# A minibinder for a DUF3158 family protein

The starting design was a helical minibinder of 63 residues, modelled against a DUF3158 family protein from Pasteurellaceae.

Starting design: MTLEELEKLFKEYLNLDFISAYKLFKKKVDDVSLEDFVYFVKKHIKLYGKEGFVEFFKKHFKL

Target: MYRELAKKADVNNVLKQLFSHLETEADYQILFEQVHQARTAFMDYQLEMVQRVRASELQHLPIFMIKDKSSSSGGTFLRWRSMHHTGTGETVWQPLLTDSHVPESLRNQLVAVEKDRILVNMQISIFNYILRQLSECASKIEKVENAL

Computed backbone of the complex, before any changes:
């Protein structure tokens, strides 16, 4: 699932633009918009992943995946939630890996989806950091240009 | 299960309208949408029945 999302959002080509010649404030703003559009496309595909997981064999486990709402960074993250408690993180899925009532094939599917969730969240964190850096650089370059 | 059936369940067994129940749920699970809450309720009822859901909701979300 992660590779499909990264391909659909054209992540490799967008990230390669960080090595382009960036000189003016306009150059930074253009790249900011391209990275922002790639993150938006990637976040739209996060919903696809949630729906695929909810429709998978994992639907029979007492857990579900959500796409959270990011308020400060603008990016969204995938999280596990429990049918039995209000916590998140490892306490949600880890007990199922040692539960004798959970088939081995289903445990393997859960592990595979958790690995994909980690990678998807990593990519959102990378986009958030790049967008912040581009915004800060654009602001600094604008100050330099205005001083002339 | 329809949204009308969910409203009836919350009103009859929990004395809550659906939006009030969602607000209580959000106090402890604040990263979920209304759509996620609907999914949660439907899945919980499918796994554990109406009575199981009602008991769980009372225990964890303070009625």
């Amino acid at each position: 699932m992660y590779r499909e999302l990264a391909k659909k959002a054209d992540v490799n080509n967008v990230l390669k633009q960080l090595f382009s010649h960036l000189e003016t404030e306009a150059d930074y703003q253009i790249l900011f918009e391209q990275v922002h559009q790639a993150r938006t496309a990637f976040m739209d595909y996060q919903l696809e992943m949630v729906q695929r997981v909810r429709a998978s064999e994992l639907q029979h486990l007492p857990i579900f995946m959500i796409k959270d709402k990011s308020s400060s960074s603008g990016g969204t993250f995938l999280r596990w939630r429990s049918m039995h408690h209000t916590g998140t993180g490892e306490t949600v899925w880890q007990p199922l890996l040692t539960d004798s009532h959970v088939p081995e094939s289903l445990r393997n599917q859960l592990v595979a989806v958790e690995k994909d969730r980690i990678l998807v969240n990593m990519q959102i964190s990378i986009f958030n950091y790049i967008l912040r850096q581009l915004s800060e650089c654009a602001s600094k370059i604008e100050k330099v240009e205005n001083a002339l | 299960m329809t949204l009308e059936e969910l409203e009836k369940l919350f009103k009859e067994y929990l004395n809550l309208d659906f939006i009030s129940a969602y607000k209580l749920f959000k106090k402890k699970v604040d990263d979920v949408s209304l759509e996620d809450f609907v999914y949660f309720v439907k899945k919980h009822i499918k796994l554990y029945g109406k009575e199981g859901f009602v008991e769980f909701f009372k225990k964890h979300f303070k009625l």

The binder's third helix lay across the target's Phe64 and Ile66, on a strand, and Met83, in a loop. The binder loop before that helix reached the target's Arg79 and Arg81, while the fourth helix met its Met83, His84 and Thr86. All structures and binding outcomes here came from computation, not laboratory measurement. Each variant was made by editing the best design so far.

1. With lysine in place of Phe40, the variant seemed, by prediction, to bind far less strongly than the start. The phenylalanine, on the third helix, had rested against the target's Phe64 and Met83, and the variant could not be placed reliably. A charge probably suited that greasy patch poorly.

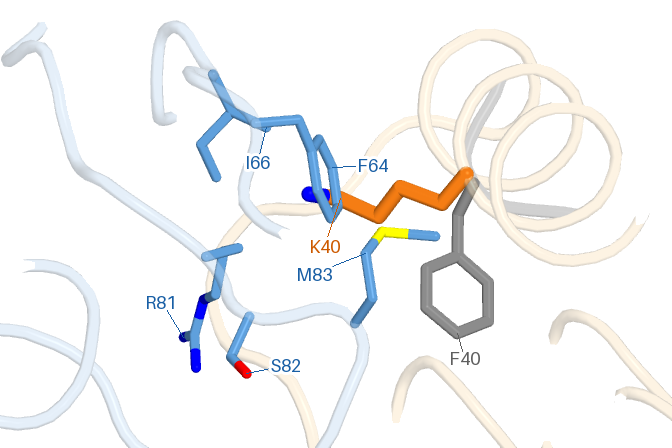
Lysine (orange) in place of Phe40 (gray), overlaid on the earlier pose, with target Phe64 and Met83 in blue. Throughout, dashed lines are the polar contacts of just the one model drawn; the text counts only contacts that most of the models share.

2. With leucine in place of Asp36, the binder was expected to hold far less tightly. The aspartate had formed a salt bridge with the target's Arg54 and touched its Ile66. Leucine is similar in size but uncharged, so losing that pairing was the likely cost.

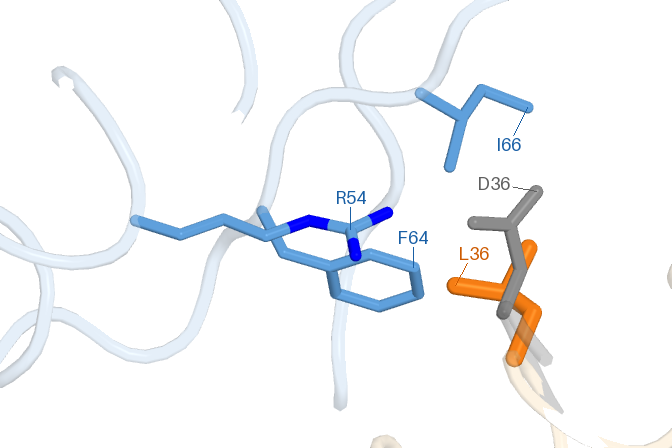
Leucine in place of Asp36, with target Arg54, Phe64 and Ile66.

3. Threonine in place of Val32 and valine in place of Phe40 made a far weaker predicted binder. Val32, in the loop, had leaned on the target's Ile66. Threonine added polarity there, while valine offered less reach toward target Phe64 and Met83. Either could have mattered.

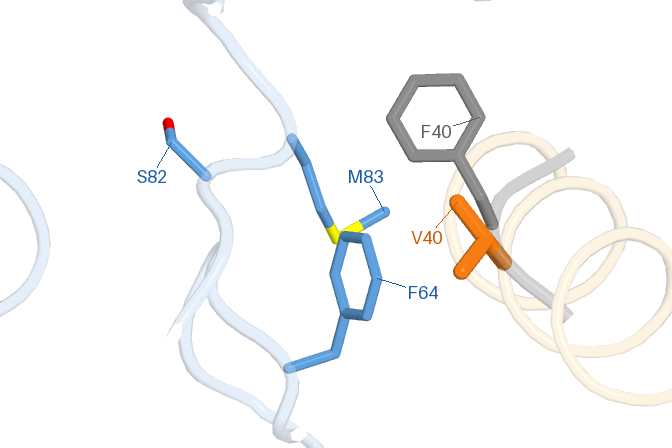
Valine in place of Phe40, with target Phe64 and Met83.

4. Lysine in place of Val29 with leucine in place of Lys43 was worth a look, because it greatly impaired predicted binding. Val29 had touched the target's Arg81 and Thr86. Lys43 had hydrogen-bonded to the target backbone at Gln59, Leu61 and Ile63, which a leucine side chain cannot do.

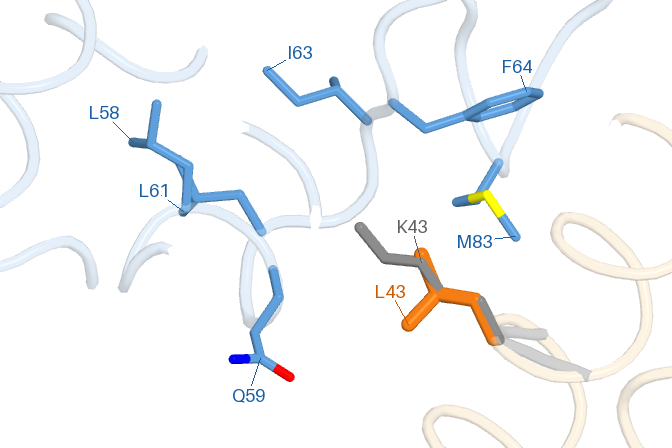
Leucine in place of Lys43, overlaid on the earlier pose, with target Gln59, Leu61 and Ile63.

5. The variant with lysine in place of Glu35 and leucine in place of Phe56 appeared to bind far less strongly in the model. Glu35 had only grazed the target's Gln51, whereas Phe56 had covered its Met83 and His84. The reversed charge, the missing ring or both might have been responsible.

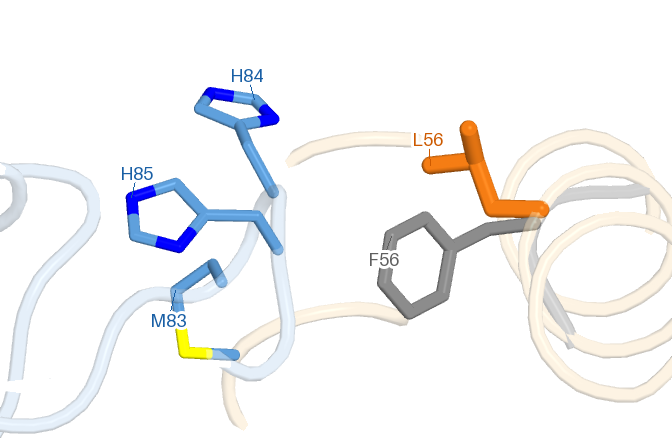
Leucine in place of Phe56, overlaid on the earlier pose, with target Met83 and His84.

6. Given tryptophan in place of Phe40 and arginine in place of Tyr48, the binder was predicted to hold much less tightly. Tyr48 had lain against the target's His84 and hydrogen-bonded to it. Arginine may have matched that fit poorly, or tryptophan may have crowded target Phe64 and Met83.

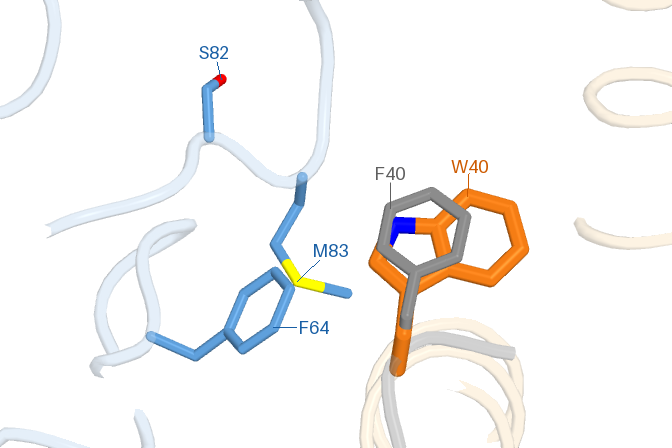
Tryptophan in place of Phe40, with target Phe64 and Met83.

7. Histidine in place of Asp36 gave a much weaker computed binder, with no dependable arrangement on the target. Histidine is polar but, like leucine, lacks a negative charge, which again pointed to the salt bridge with target Arg54.

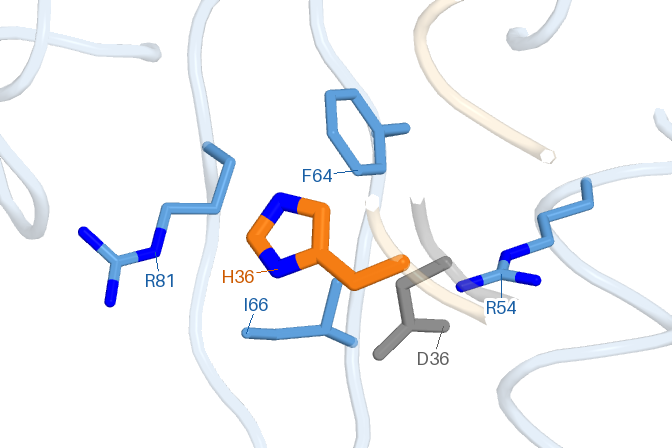
Histidine in place of Asp36, with target Arg54 and Ile66.

8. Isoleucine in place of both Val29 and Lys43 deserved attention, because it sharply reduced predicted binding. The edit beside target Arg81 and Thr86 was mild this time, but the amine that bonded to the target backbone was gone again. That cast suspicion on position 43 without isolating it.

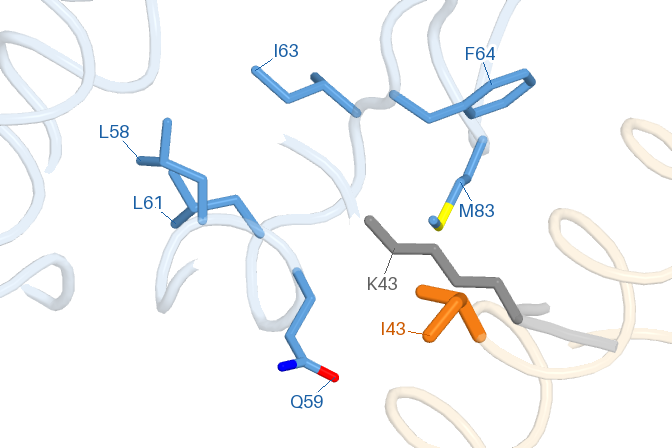
Isoleucine in place of Lys43, with target Gln59, Leu61 and Ile63.

9. With valine in place of Phe40, glutamine in place of Lys43, leucine in place of His44 and arginine in place of Phe56, modelled binding seemed far weaker. All the original residues had touched the target's Met83, and His44 had hydrogen-bonded to its backbone. Together the edits probably dismantled the methionine's cradle.

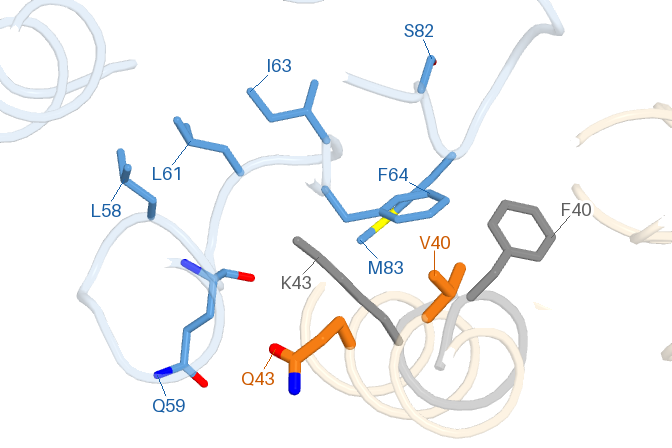
Glutamine in place of Lys43 and valine in place of Phe40, with target Phe64 and Met83.

10. With glutamate in place of Tyr39 and Phe61, leucine in place of Phe40 and arginine in place of Leu47, the binder was expected to grip far less tightly. Tyr39 had rested on target Arg54 and Phe64, and Phe61 on target Thr86, while Leu47 had been peripheral. Removing rings and adding charges plausibly spoiled the packing.

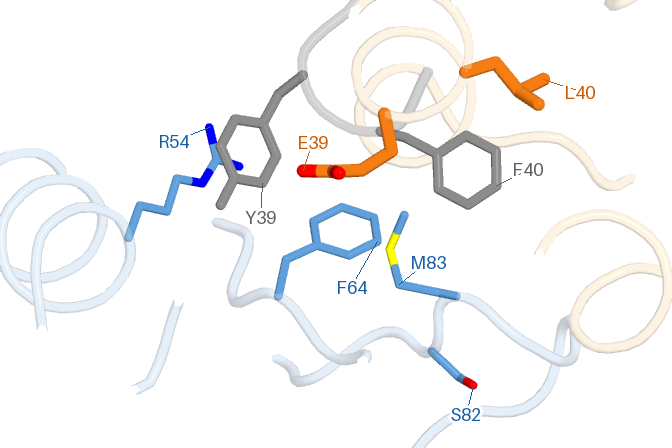
Glutamate in place of Tyr39 and leucine in place of Phe40, overlaid on the earlier pose, with target Arg54, Phe64 and Met83.

11. Alanine in place of Asp31 made a stronger predicted binder, which became the best design so far. The loop aspartate had touched target Ile66 and formed salt bridges with target Arg79 and Arg81. Alanine instead sat against the target's Asp68, and the binder's Asp30 took over the pairing with Arg81. Removing a negative charge near Asp68 may have helped.

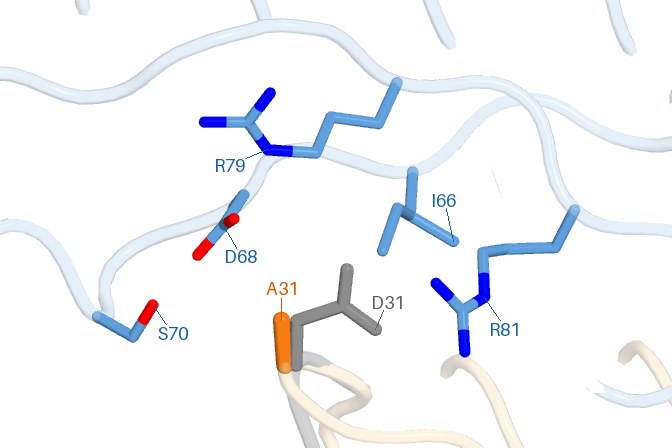
Alanine in place of Asp31, with target Asp68, Arg79 and Arg81.

12. Leucine in place of Lys43 with phenylalanine in place of Tyr48 was worth noting, because it severely impaired computed binding. The amine that had bonded to the target backbone and the hydroxyl available to target His84 both disappeared. Hydrophobic bulk apparently could not replace at least one of them.

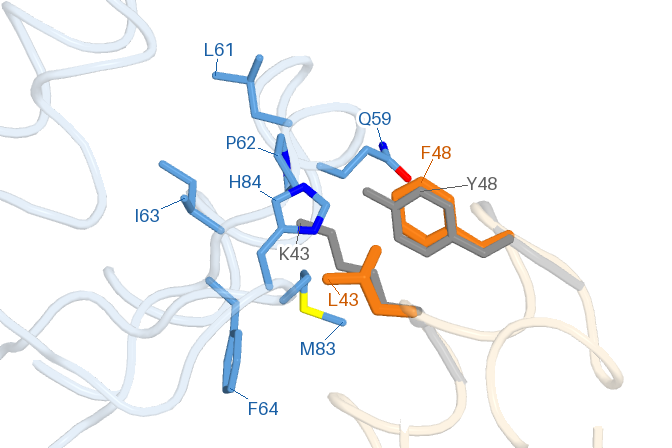
Leucine in place of Lys43 and phenylalanine in place of Tyr48, overlaid on the earlier pose, with target Gln59 and His84.

13. The variant with asparagine in place of Asp36 and isoleucine in place of Phe40 looked far weaker in the prediction. Asparagine kept the shape but not the charge that had faced target Arg54, and isoleucine offered no ring to target Phe64 and Met83. Their effects could not be separated.

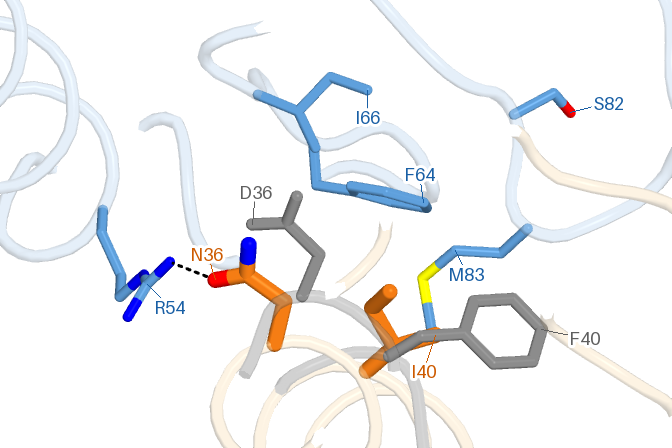
Asparagine in place of Asp36 and isoleucine in place of Phe40, with target Arg54 and Phe64.

14. Given histidine in place of Asp30, tyrosine in place of Glu35 and Phe40, and isoleucine in place of Phe56, the binder was predicted to hold much more loosely. It lost the charge paired with target Arg81 and a ring beside target His84, and gained bulk near target Gln51. A hydroxyl at position 40 may also have been awkward to bury.

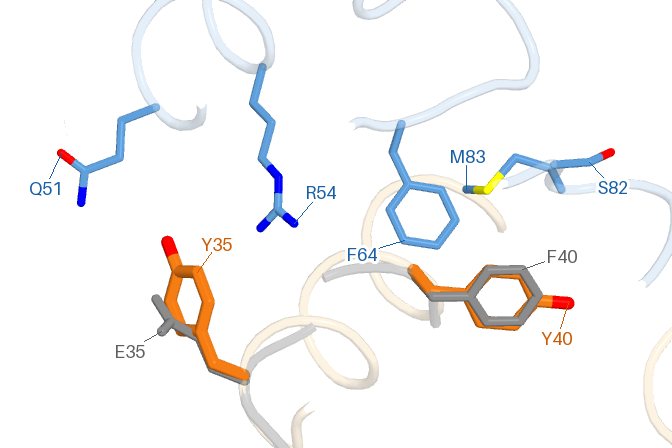
Tyrosine in place of Phe40 and Glu35, with target Gln51, Arg54 and Phe64.

15. Alanine in place of Val29 and glycine in place of Ala31 gave a stronger modelled binder, and both were kept. Ala29 now only skimmed target Arg81 and Thr86, and Gly31 brushed the target from Ile66 to Ser70. The binder's Asp30 lost its salt bridge, and its Val32 left target Ile66. These thinner contacts did not explain the gain.

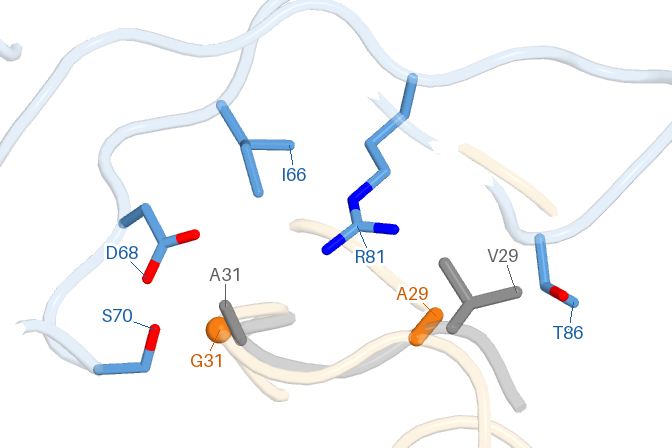
Glycine in place of Ala31 and alanine in place of Val29, with target Asp68, Arg81 and Thr86.

16. Threonine in place of Ser20, tyrosine in place of Phe25, arginine in place of Lys46 and glycine in place of Lys62 merited a look, because together they improved predicted binding. All were carried forward. None of these positions had consistently touched the target, and Thr20 and Gly62 still did not. Tyr25 now grazed target Phe64, Ser82 and Thr86, Arg46 brushed target Gln59, and the binder's Val32 settled against target Arg81. No single edit could take the credit.

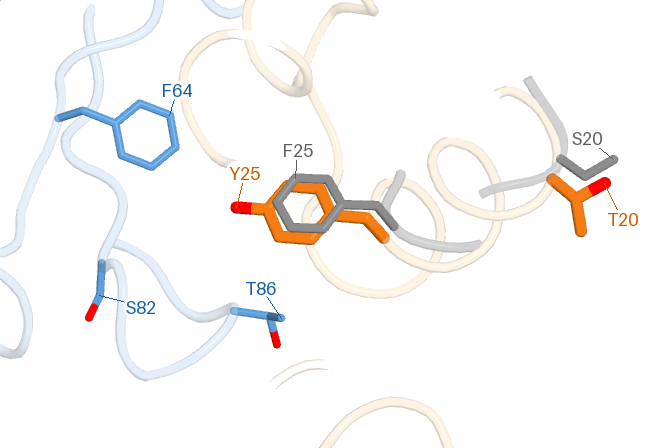
Tyrosine in place of Phe25 and threonine in place of Ser20, with target Phe64, Ser82 and Thr86.

17. With asparagine in place of Arg46, predicted binding seemed about as strong as for the best design so far, and the edit was not kept. The faint contact with target Gln59 vanished, suggesting that it had contributed little.

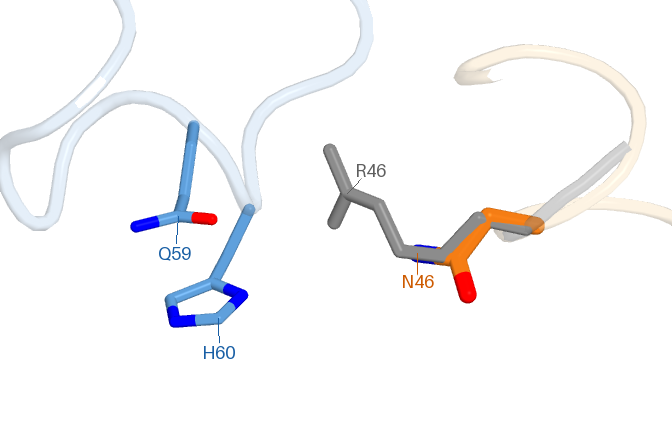
Asparagine in place of Arg46, with target Gln59 and His60.

18. With tyrosine in place of Phe56, the binder was expected to hold about as tightly as before, so phenylalanine stayed. Either ring lay against target His84, and the binder's Ala29 gained contact with target Thr86. There was apparently room for the hydroxyl.

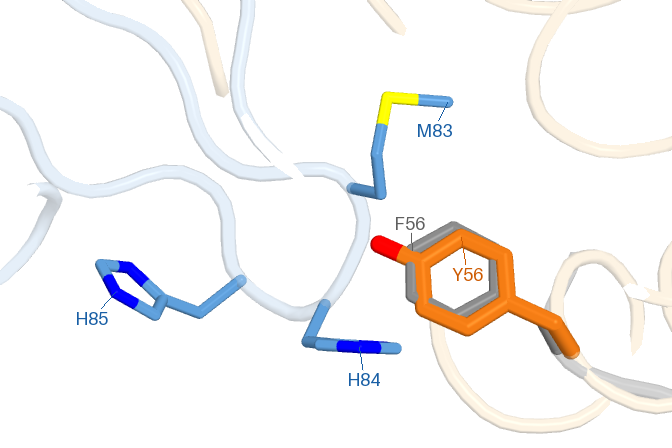
Tyrosine in place of Phe56, with target Met83, His84 and His85.

The best design overall was variant 16, which had a confidently modelled interface and was predicted to bind far better than the start. It differed by Thr20, Tyr25, Ala29, Gly31, Arg46 and Gly62.

Final design: MTLEELEKLFKEYLNLDFITAYKLYKKKADGVSLEDFVYFVKKHIRLYGKEGFVEFFKKHFGL

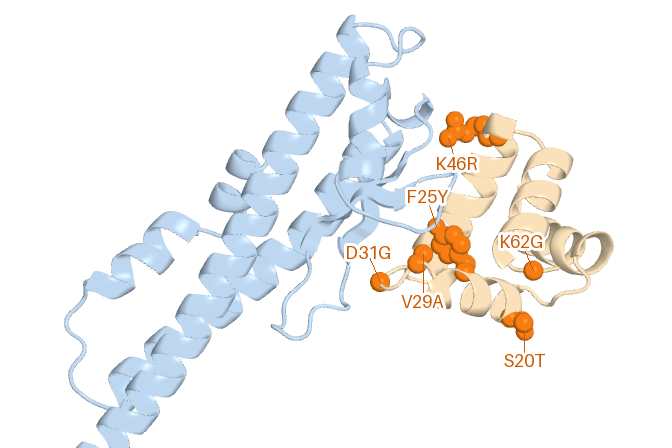
The final complex, with the target pale blue, the binder pale orange and side chains that differ from the start as orange spheres.

The predictions favored preserving the contact face of the binder's third helix. The clearest needs were a negative charge at 36 for target Arg54, which the binder's Glu35 also paired with in the final model, and phenylalanine at 40 for target Phe64 and Met83. Combined edits suggested keeping Lys43 and His44 for the target backbone, Tyr39 for target Arg54 and Phe64, Tyr48 and a ring at 56 for target His84, and Phe61 for target Thr86.

They disfavored neutralizing position 36, charging position 40, and every combination that replaced Phe40 or Lys43. The predicted gains came at the margins, notably with small, uncharged residues at loop positions 29 and 31.